# Fitting a helical minibinder to a bacterial DUF1579 protein

The starting design is a minibinder of 69 residues in three helices, two of which lie against its target, a bacterial DUF1579 domain-containing protein.

Target sequence: MNDPRDLSGVWYGRYFAISWGVPENGFIAHLEEEGGVVTGTITEPDDTGTADIRRAFADGSRSGSALEFTKQYDPTGPLAHSVAYVGTVSDDGTEVTGEWRFSGYHGSFVMNREIFRAEELDEEAAVDEDLVIELDEPQPDR

Starting binder sequence: SAWLRAHVKAVREQILPDMPEERRRELERLEREFVAKVRRAPPERHEELLRRYLRRVARVLERERRARR

Here is the predicted structure of the unmutated complex.
Amino acid sequence: MNDPRDLSGVWYGRYFAISWGVPENGFIAHLEEEGGVVTGTITEPDDTGTADIRRAFADGSRSGSALEFTKQYDPTGPLAHSVAYVGTVSDDGTEVTGEWRFSGYHGSFVMNREIFRAEELDEEAAVDEDLVIELDEPQPDR
Amino acid sequence: SAWLRAHVKAVREQILPDMPEERRRELERLEREFVAKVRRAPPERHEELLRRYLRRVARVLERERRARR
């Protein structure tokens, strides 16, 4: 029994302020989901100039397509606050879109992951990067 | 750039410690290849190269996830 919206995996995302519409930062999220509880780590480049990266922890929940979580920055780094995220998981589980809020600021985010076919996982063509992109056609293996 | 280094560091710090030795070596090889490509490429290609690198990392993680079943 596999839930295509189960968020376990590695996600590539971006968030940006609504007022400007311009992407403000990228991030990587490594998420785990059990029983609708979503946890994980989020890493993003530090644009304040005080560190190489900003580390954060995700903690939240998913019910169907509805996702909500708090991104709590690791207080040992340059930031120490938390950001509220609310989003919608696509039917095939490859995309989450939504909004974030922090203090008097808000904006949007998107994050994506790839779904691999079993045949793609058995290939030894590690140096054939362009073919990997072409083999990203969605073919759920359930 | 600092942005590219941050993402490589994220993989190294958040993902590698949870991997068996075979997967760690595989991920380390992917990192070396990525760094070499970035060094030779103009800056406008760096985001594309990063996305390809992260896609390959995701593939390794999915292989390990399925192997643990």
């Amino acid at each position: 029994m596999n839930d295509p919206r189960d968020l376990s995996g590695v996600w590539y995302g971006r968030y940006f302020a609504i007022s400007w519409g311009v992407p403000e930062n990228g991030f990587i999220a490594h998420l785990e989901e059990e029983g609708g509880v979503v946890t994980g780590t989020i890493t993003e480049p530090d644009d304040t100039g005080t560190a190489d990266i900003r580390r954060a922890f995700a903690d939240g929940s998913r019910s169907g397509s509805a996702l909500e979580f708090t991104k709590q920055y690791d207080p040992t780094g340059p930031l120490a606050h938390s950001v509220a995220y609310v989003g919608t998981v696509s039917d095939d589980g490859t995309e989450v879109t939504g909004e974030w809020r922090f203090s008097g600021y808000h904006g949007s985010f998107v994050m994506n992951r790839e779904i691999f076919r079993a045949e793609e996982l058995d290939e030894e063509a590690a140096v054939d990067e362009d073919l990997v992109i072409e083999l990203d056609e969605p073919q759920p293996d359930r | 750039s600092a942005w590219l280094r941050a993402h490589v560091k994220a993989v190294r710090e958040q993902i590698l410690p949870d991997m068996p030795e075979e997967r760690r070596r595989e991920l380390e090889r992917l990192e070396r290849e990525f760094v070499a490509k970035v060094r030779r490429a103009p800056p406008e290609r760096h985001e594309e190269l990063l996305r390809r690198y992260l896609r390959r990392v995701a593939r390794v993680l999915e292989r390990e996830r399925r192997a643990r079943r």

On binder helix 1, Trp3, Ala6 and His7 gather around target Pro45, Ala10 rests on target Thr43, and Lys9 forms a salt bridge with target Asp52. On helix 3, Leu54 and Leu61 cover target Tyr12 and Val10, while the stretch from Ala58 to Arg66 runs along target Phe116 and Leu121.

Nothing here is measured: the structures are predictions, and each change in affinity reflects how a model rates the variant's interface. Every edit is made to the binder, and each variant is built on and compared with the running best, initially the starting design.

## The binding face and its rim

The first variant changes glutamate 13 to aspartate, alanine 58 to leucine, leucine 61 to phenylalanine and glutamate 62 to methionine. Predicted affinity decreases. Beforehand, binder Ala58 and Glu62 lie against target Phe116, Leu61 meets target Val10, and Glu13 grazes target Ile53. Larger side chains at 58 and 61 may crowd the face of helix 3, but the variant cannot be placed reliably, and no single edit can be blamed.

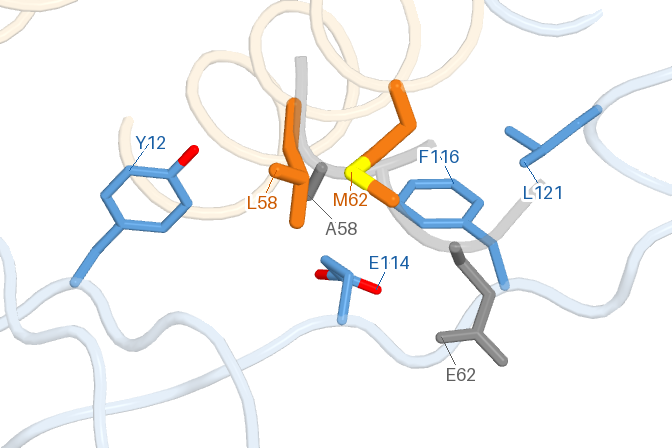
Alanine 58 to leucine and glutamate 62 to methionine near target Phe116 and Leu121, with old side chains in gray, new ones in orange and target residues in blue. Dashes in these pictures mark polar contacts in a single prediction; the text goes by what most predictions agree on, which may be fewer bonds.

With glutamine 14 to histidine and arginine 56 to lysine, predicted affinity stays about the same. Both original residues only skim the target. Binder His14 now hydrogen bonds to target Thr43, and Lys56 pairs with target Asp130. However, binder Arg63 loses its hydrogen bond to the backbone of target Leu121, which may offset those gains.

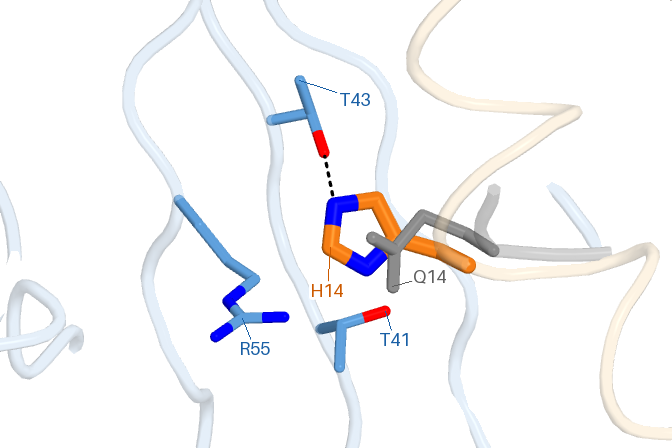
Glutamine 14 to histidine beside target Thr41, Thr43 and Arg55.

Pairing lysine 37 to histidine with arginine 56 to lysine also leaves predicted affinity little changed. In the running best, Lys37 on helix 2 has no lasting partner and Arg56 just reaches target Glu129. The variant's placement is too uncertain to say what their replacements do.

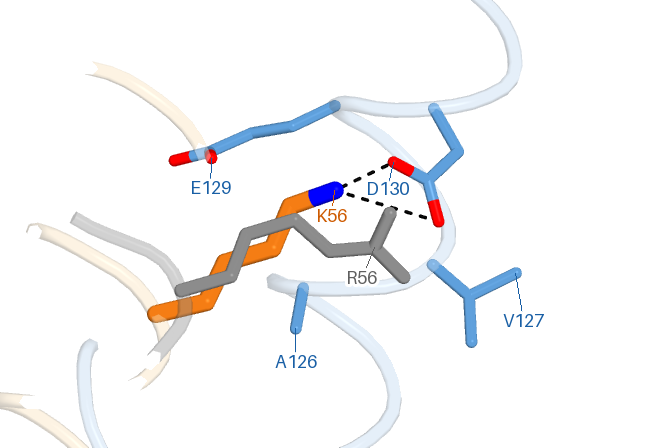
Arginine 56 to lysine near target Glu129 and Asp130.

Next come lysine 9 to glutamate, lysine 37 to methionine, arginine 56 to methionine and arginine 66 to leucine. Predicted affinity holds roughly level. The binder shifts, giving up the salt bridge from position 9 to target Asp52 and the hydrogen bond from position 66 to the backbone of target Phe116. In return, Met37 meets target Val127, Asp128 and Leu131, and Met56 meets target Ala125 and Ala126. This looks like an even trade of polar bonds for new packing.

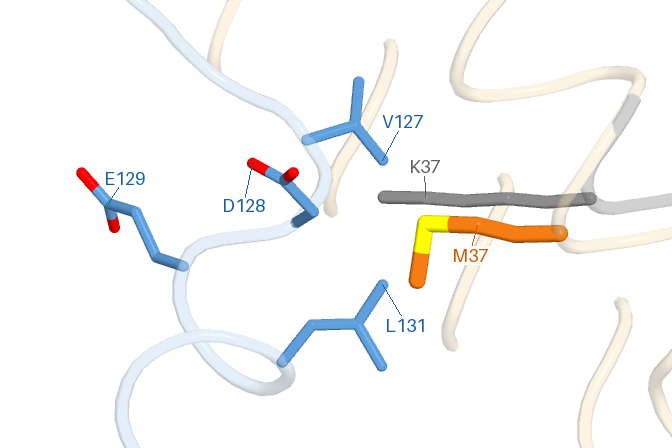
Lysine 37 to methionine beside target Val127, Asp128 and Leu131.

## Along helix 1

Changing alanine 2 to proline makes no appreciable difference to predicted affinity. Proline is often tolerated in a helix's first turn, and neither residue keeps a contact with the target here.

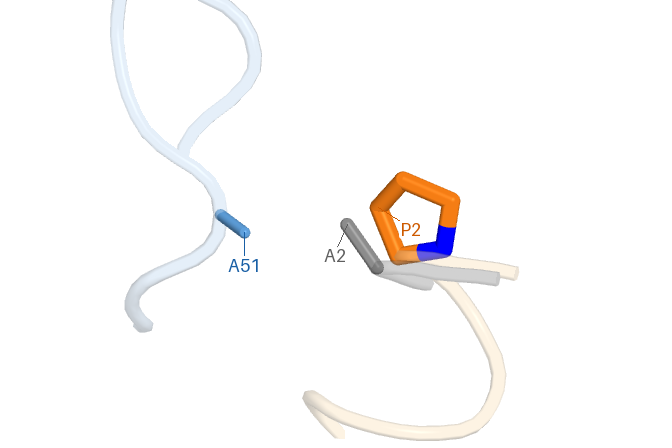
Alanine 2 to proline, shown with target Ala51.

After glutamine 14 to leucine, predicted affinity is again about the same. Leucine settles against target Thr41, Thr43 and Arg55, which glutamine only brushes. A nonpolar side chain suits the threonines' methyl groups, but this closer fit is apparently not enough alone.

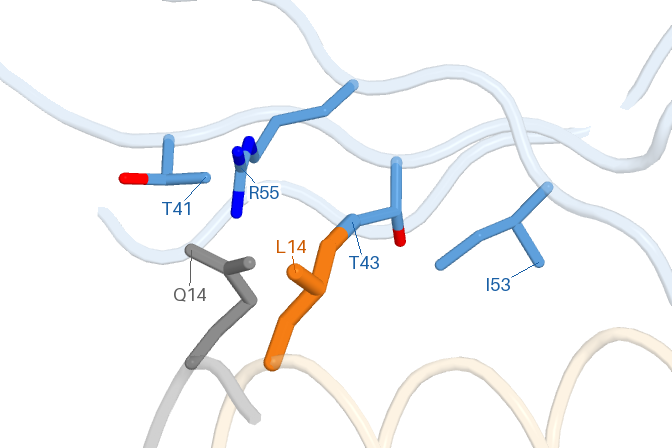
Glutamine 14 to leucine among target Thr41, Thr43, Ile53 and Arg55.

Arginine 5 to glutamate reverses a charge and leaves predicted affinity essentially unchanged. Binder Arg5 has no regular partner to lose, and the variant yields no dependable placement from which to read the glutamate's contacts.

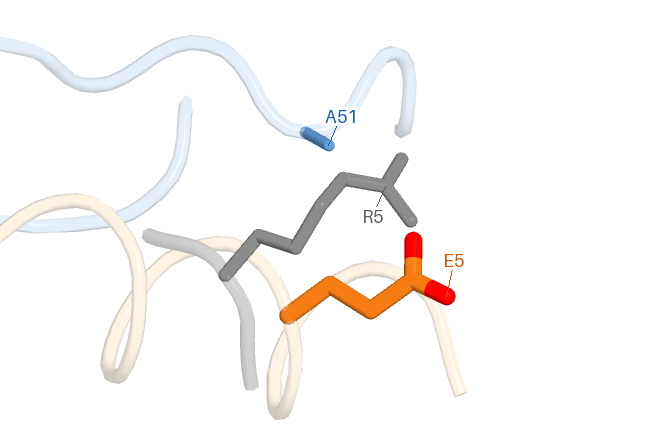
Arginine 5 to glutamate, shown with target Ala51.

The following variant combines alanine 2 to proline, arginine 5 to glutamate, glutamine 14 to leucine and arginine 66 to tyrosine. Predicted affinity increases greatly, and this becomes the running best, with all four edits carried forward.

The binder shifts so that Pro2 touches target Thr50 and Glu5 touches target Ala51, where neither position had a partner before. Binder Leu14 now lies across target Ile28, His30, Thr41 and Thr43, with a backbone hydrogen bond to that histidine. Binder Tyr66 stays against target Leu121 but lacks arginine's hydrogen bond to the target backbone. Each helix 1 edit is neutral alone, so they may cooperate to reseat the helix. The tyrosine is never tested separately, which leaves its share unknown.

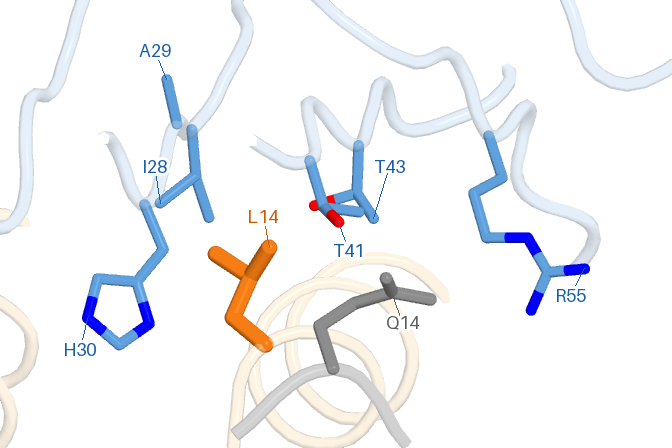
Glutamine 14 to leucine with target Ile28, His30, Thr41 and Thr43.

## Around target Tyr12, Ile28 and Pro45

Predicted affinity decreases with the combination of arginine 23 to leucine, glutamate 33 to aspartate, glutamate 47 to arginine and arginine 51 to alanine. Target Tyr12 loses its hydrogen bond from binder Glu47 and most of its contact with position 51. The salt bridge from binder Arg23 to target Glu123 disappears, and Asp33 sits near the similarly charged target Asp130. Binder Arg47 does pair with target Glu24, but the binder moves and the tip of helix 1 leaves target Thr50. Any of these losses could contribute.

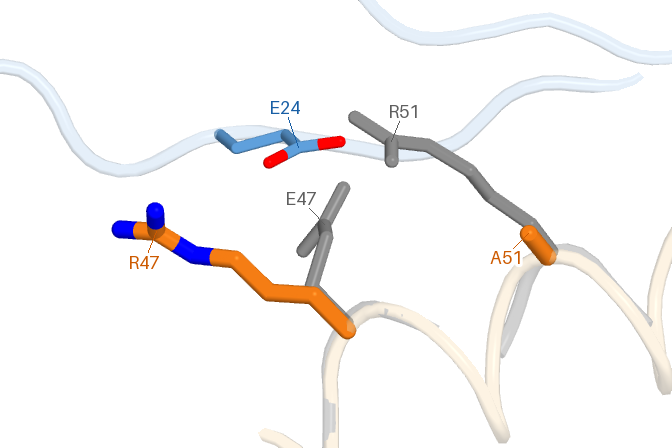
Glutamate 47 to arginine and arginine 51 to alanine with target Glu24, the old binder overlaid on the new pose.

Another variant takes histidine 7 to phenylalanine, lysine 9 to arginine, leucine 54 to valine and tyrosine 66 to arginine, with little net effect on predicted affinity. Binder Phe7 keeps histidine's contact with target Pro45 and also reaches target Tyr12, Phe27 and Ile28, while Val54 and Arg66 retain their predecessors' partners. Against that, position 9 lets go of target Ile53, and Pro2 and Glu5 leave target Thr50 and Ala51. The changes plausibly cancel.

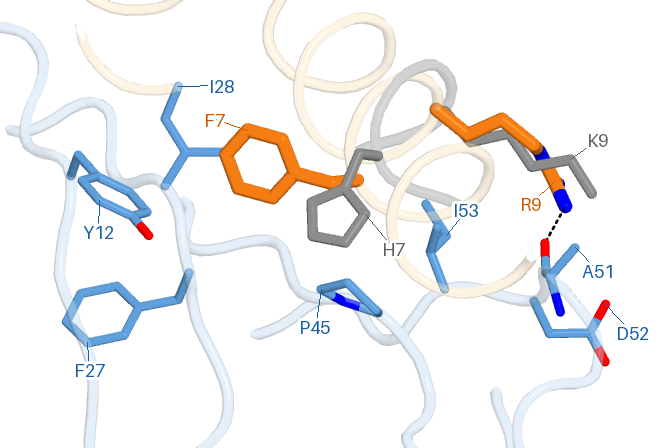
Histidine 7 to phenylalanine and lysine 9 to arginine near target Tyr12, Phe27, Ile28, Pro45 and Ala51.

Alanine 10 to methionine, made alone, increases predicted affinity and joins the running best. Alanine offers a backbone hydrogen bond to target Thr43. Methionine keeps that bond and extends among target Ile28, Thr43, Glu44, Pro45 and Ile53. Its flexible, nonpolar side chain probably fills space that a methyl group leaves open. That seems to outweigh the contacts binder Ala6 and His7 lose with target Pro45, and Glu13 with target Ile53.

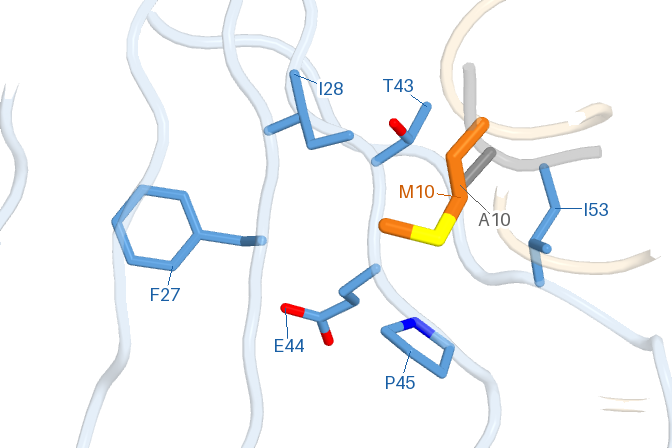
Alanine 10 to methionine among target Ile28, Thr43, Glu44, Pro45 and Ile53.

## The outer edges

Four edits that preserve or reverse charge follow: arginine 40 to glutamate, glutamate 44 to aspartate, glutamate 47 to aspartate and arginine 65 to lysine. Predicted affinity hardly moves. Binder positions 40 and 44 stay clear of the target, and 47 makes only glancing contact in either form. Lys65 drops a contact with target Ser8 but keeps the hydrogen bond to target His30 and the salt bridge to target Glu32, so either positive residue appears to serve.

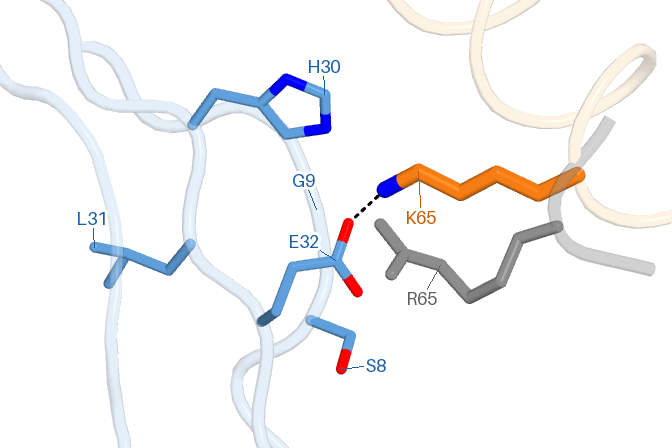
Arginine 65 to lysine beside target Ser8, His30 and Glu32.

Proline 2 to alanine, proline 42 to phenylalanine, glutamate 44 to alanine and arginine 52 to alanine together leave predicted affinity about where it is. Binder Ala2 touches target Thr50 as proline does, and positions 44 and 52 have no stable partners before or after. Phe42, in a binder loop, finds target Pro138 without evident benefit.

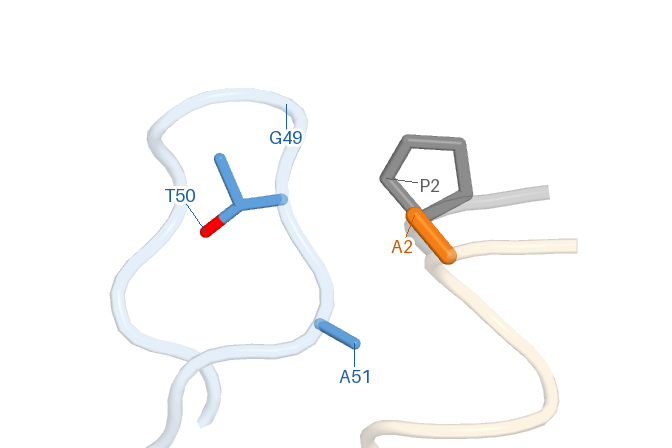
Proline 2 to alanine beside target Gly49, Thr50 and Ala51.

For lysine 37 to arginine, predicted affinity is likewise steady. Lysine holds no contact, whereas arginine forms a salt bridge with target Glu134. An ion pair at the rim may add little because water already accommodates both charges well.

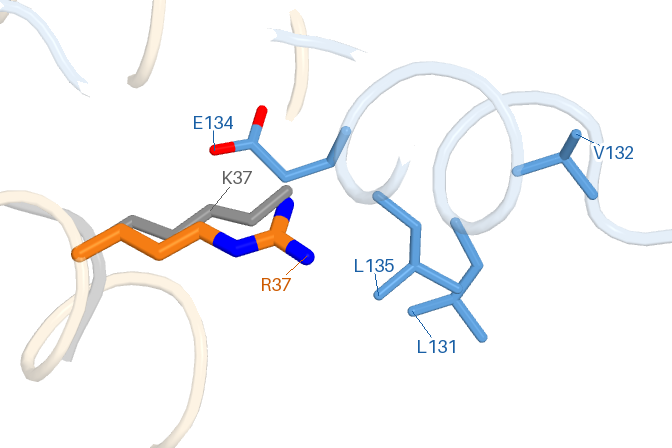
Lysine 37 to arginine near target Leu131, Val132, Glu134 and Leu135.

## The target's strands and its Phe116 loop

When arginine 40 to histidine accompanies arginine 51 to glutamate, predicted affinity decreases sharply. Binder position 40 is unengaged either way, but Arg51 lies against target Tyr12 and Glu51 does not. The binder shifts, separating Met10 from target Ile53 and Leu14 from target His30. Arginine's long, positive side chain suits an aromatic ring better than glutamate does, making position 51 the likelier cause, although the edits are not separated.

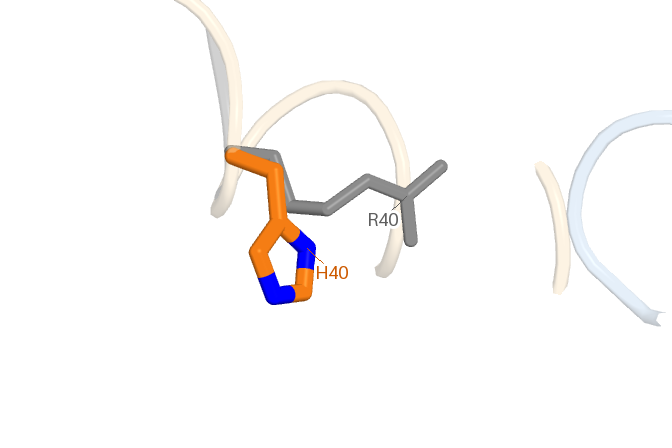
Arginine 40 to histidine, with the old binder overlaid on the new pose and no target residue near enough to draw.

The single edit leucine 14 to tyrosine brings a large decrease in predicted affinity. Leucine nestles against target Ile28, His30 and Thr41, with a backbone hydrogen bond to the histidine. Tyrosine instead meets target Ile53, and the repositioned binder loses the contacts of Pro2, Glu5 and Ala6 with target Thr50 and Ala51. The ring is probably too bulky for leucine's site.

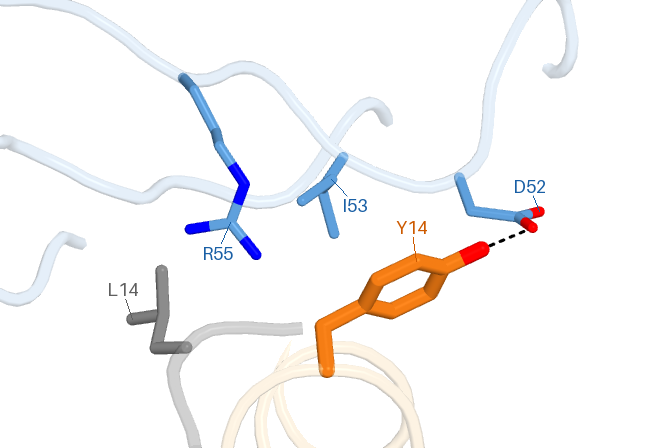
Leucine 14 to tyrosine near target Asp52, Ile53 and Arg55, the old binder overlaid on the new pose.

With leucine 50 to phenylalanine and tyrosine 66 to arginine, predicted affinity increases, and both edits are kept. Binder Leu50 has no consistent contact, but Phe50 reaches target Tyr12 and Ile28, a nonpolar surface suited to an aromatic ring. Arg66 stays on target Leu121 and regains the hydrogen bond to the backbone of target Phe116. The same arginine edit appears earlier in a neutral variant, though without that bond and among other edits, so the credit cannot be divided.

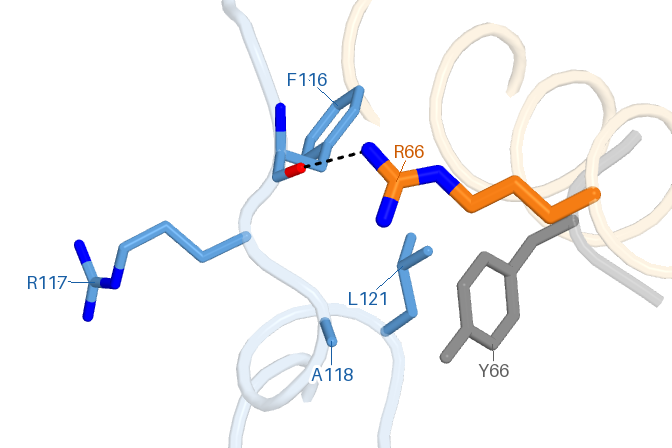
Tyrosine 66 to arginine beside target Phe116, Arg117, Ala118 and Leu121.

## What this target wants from a binder

That last variant is the best overall, with predicted affinity far above the start. It carries Pro2, Glu5, Met10, Leu14 and Phe50, while position 66 is back to its original arginine.

Final binder sequence: SPWLEAHVKMVRELILPDMPEERRRELERLEREFVAKVRRAPPERHEELFRRYLRRVARVLERERRARR

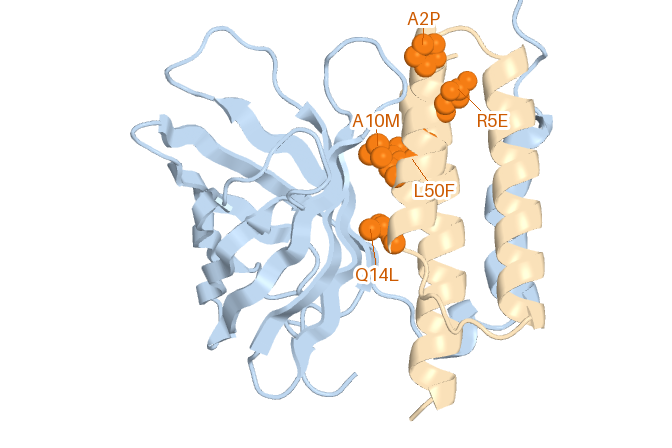
The whole final complex, with the target in pale blue, the binder in pale orange and side chains that differ from the start as orange spheres.

The predictions favor nonpolar side chains from both binding helices converging around target Ile28. On helix 1, that means a long, flexible methionine at 10, the clearest single gain, and a moderately sized leucine at 14, with the helix tip resting on target Thr50 and Ala51.

On helix 3, the favored design surrounds target Tyr12 with aromatic Phe50, positive Arg51 and aliphatic Leu54. It keeps a small alanine at 58 against target Val10 and Phe116, and an arginine at 66 that can hydrogen bond to the target backbone. These preferences come from combined edits and are less certain.

The predictions argue against tyrosine at binder position 14 and, more tentatively, against alanine or glutamate at 51 and extra bulk at 58 and 61. Added salt bridges at the rim bring little predicted benefit. What the predictions favor most is a close fit over the target's strands that keeps both helices seated.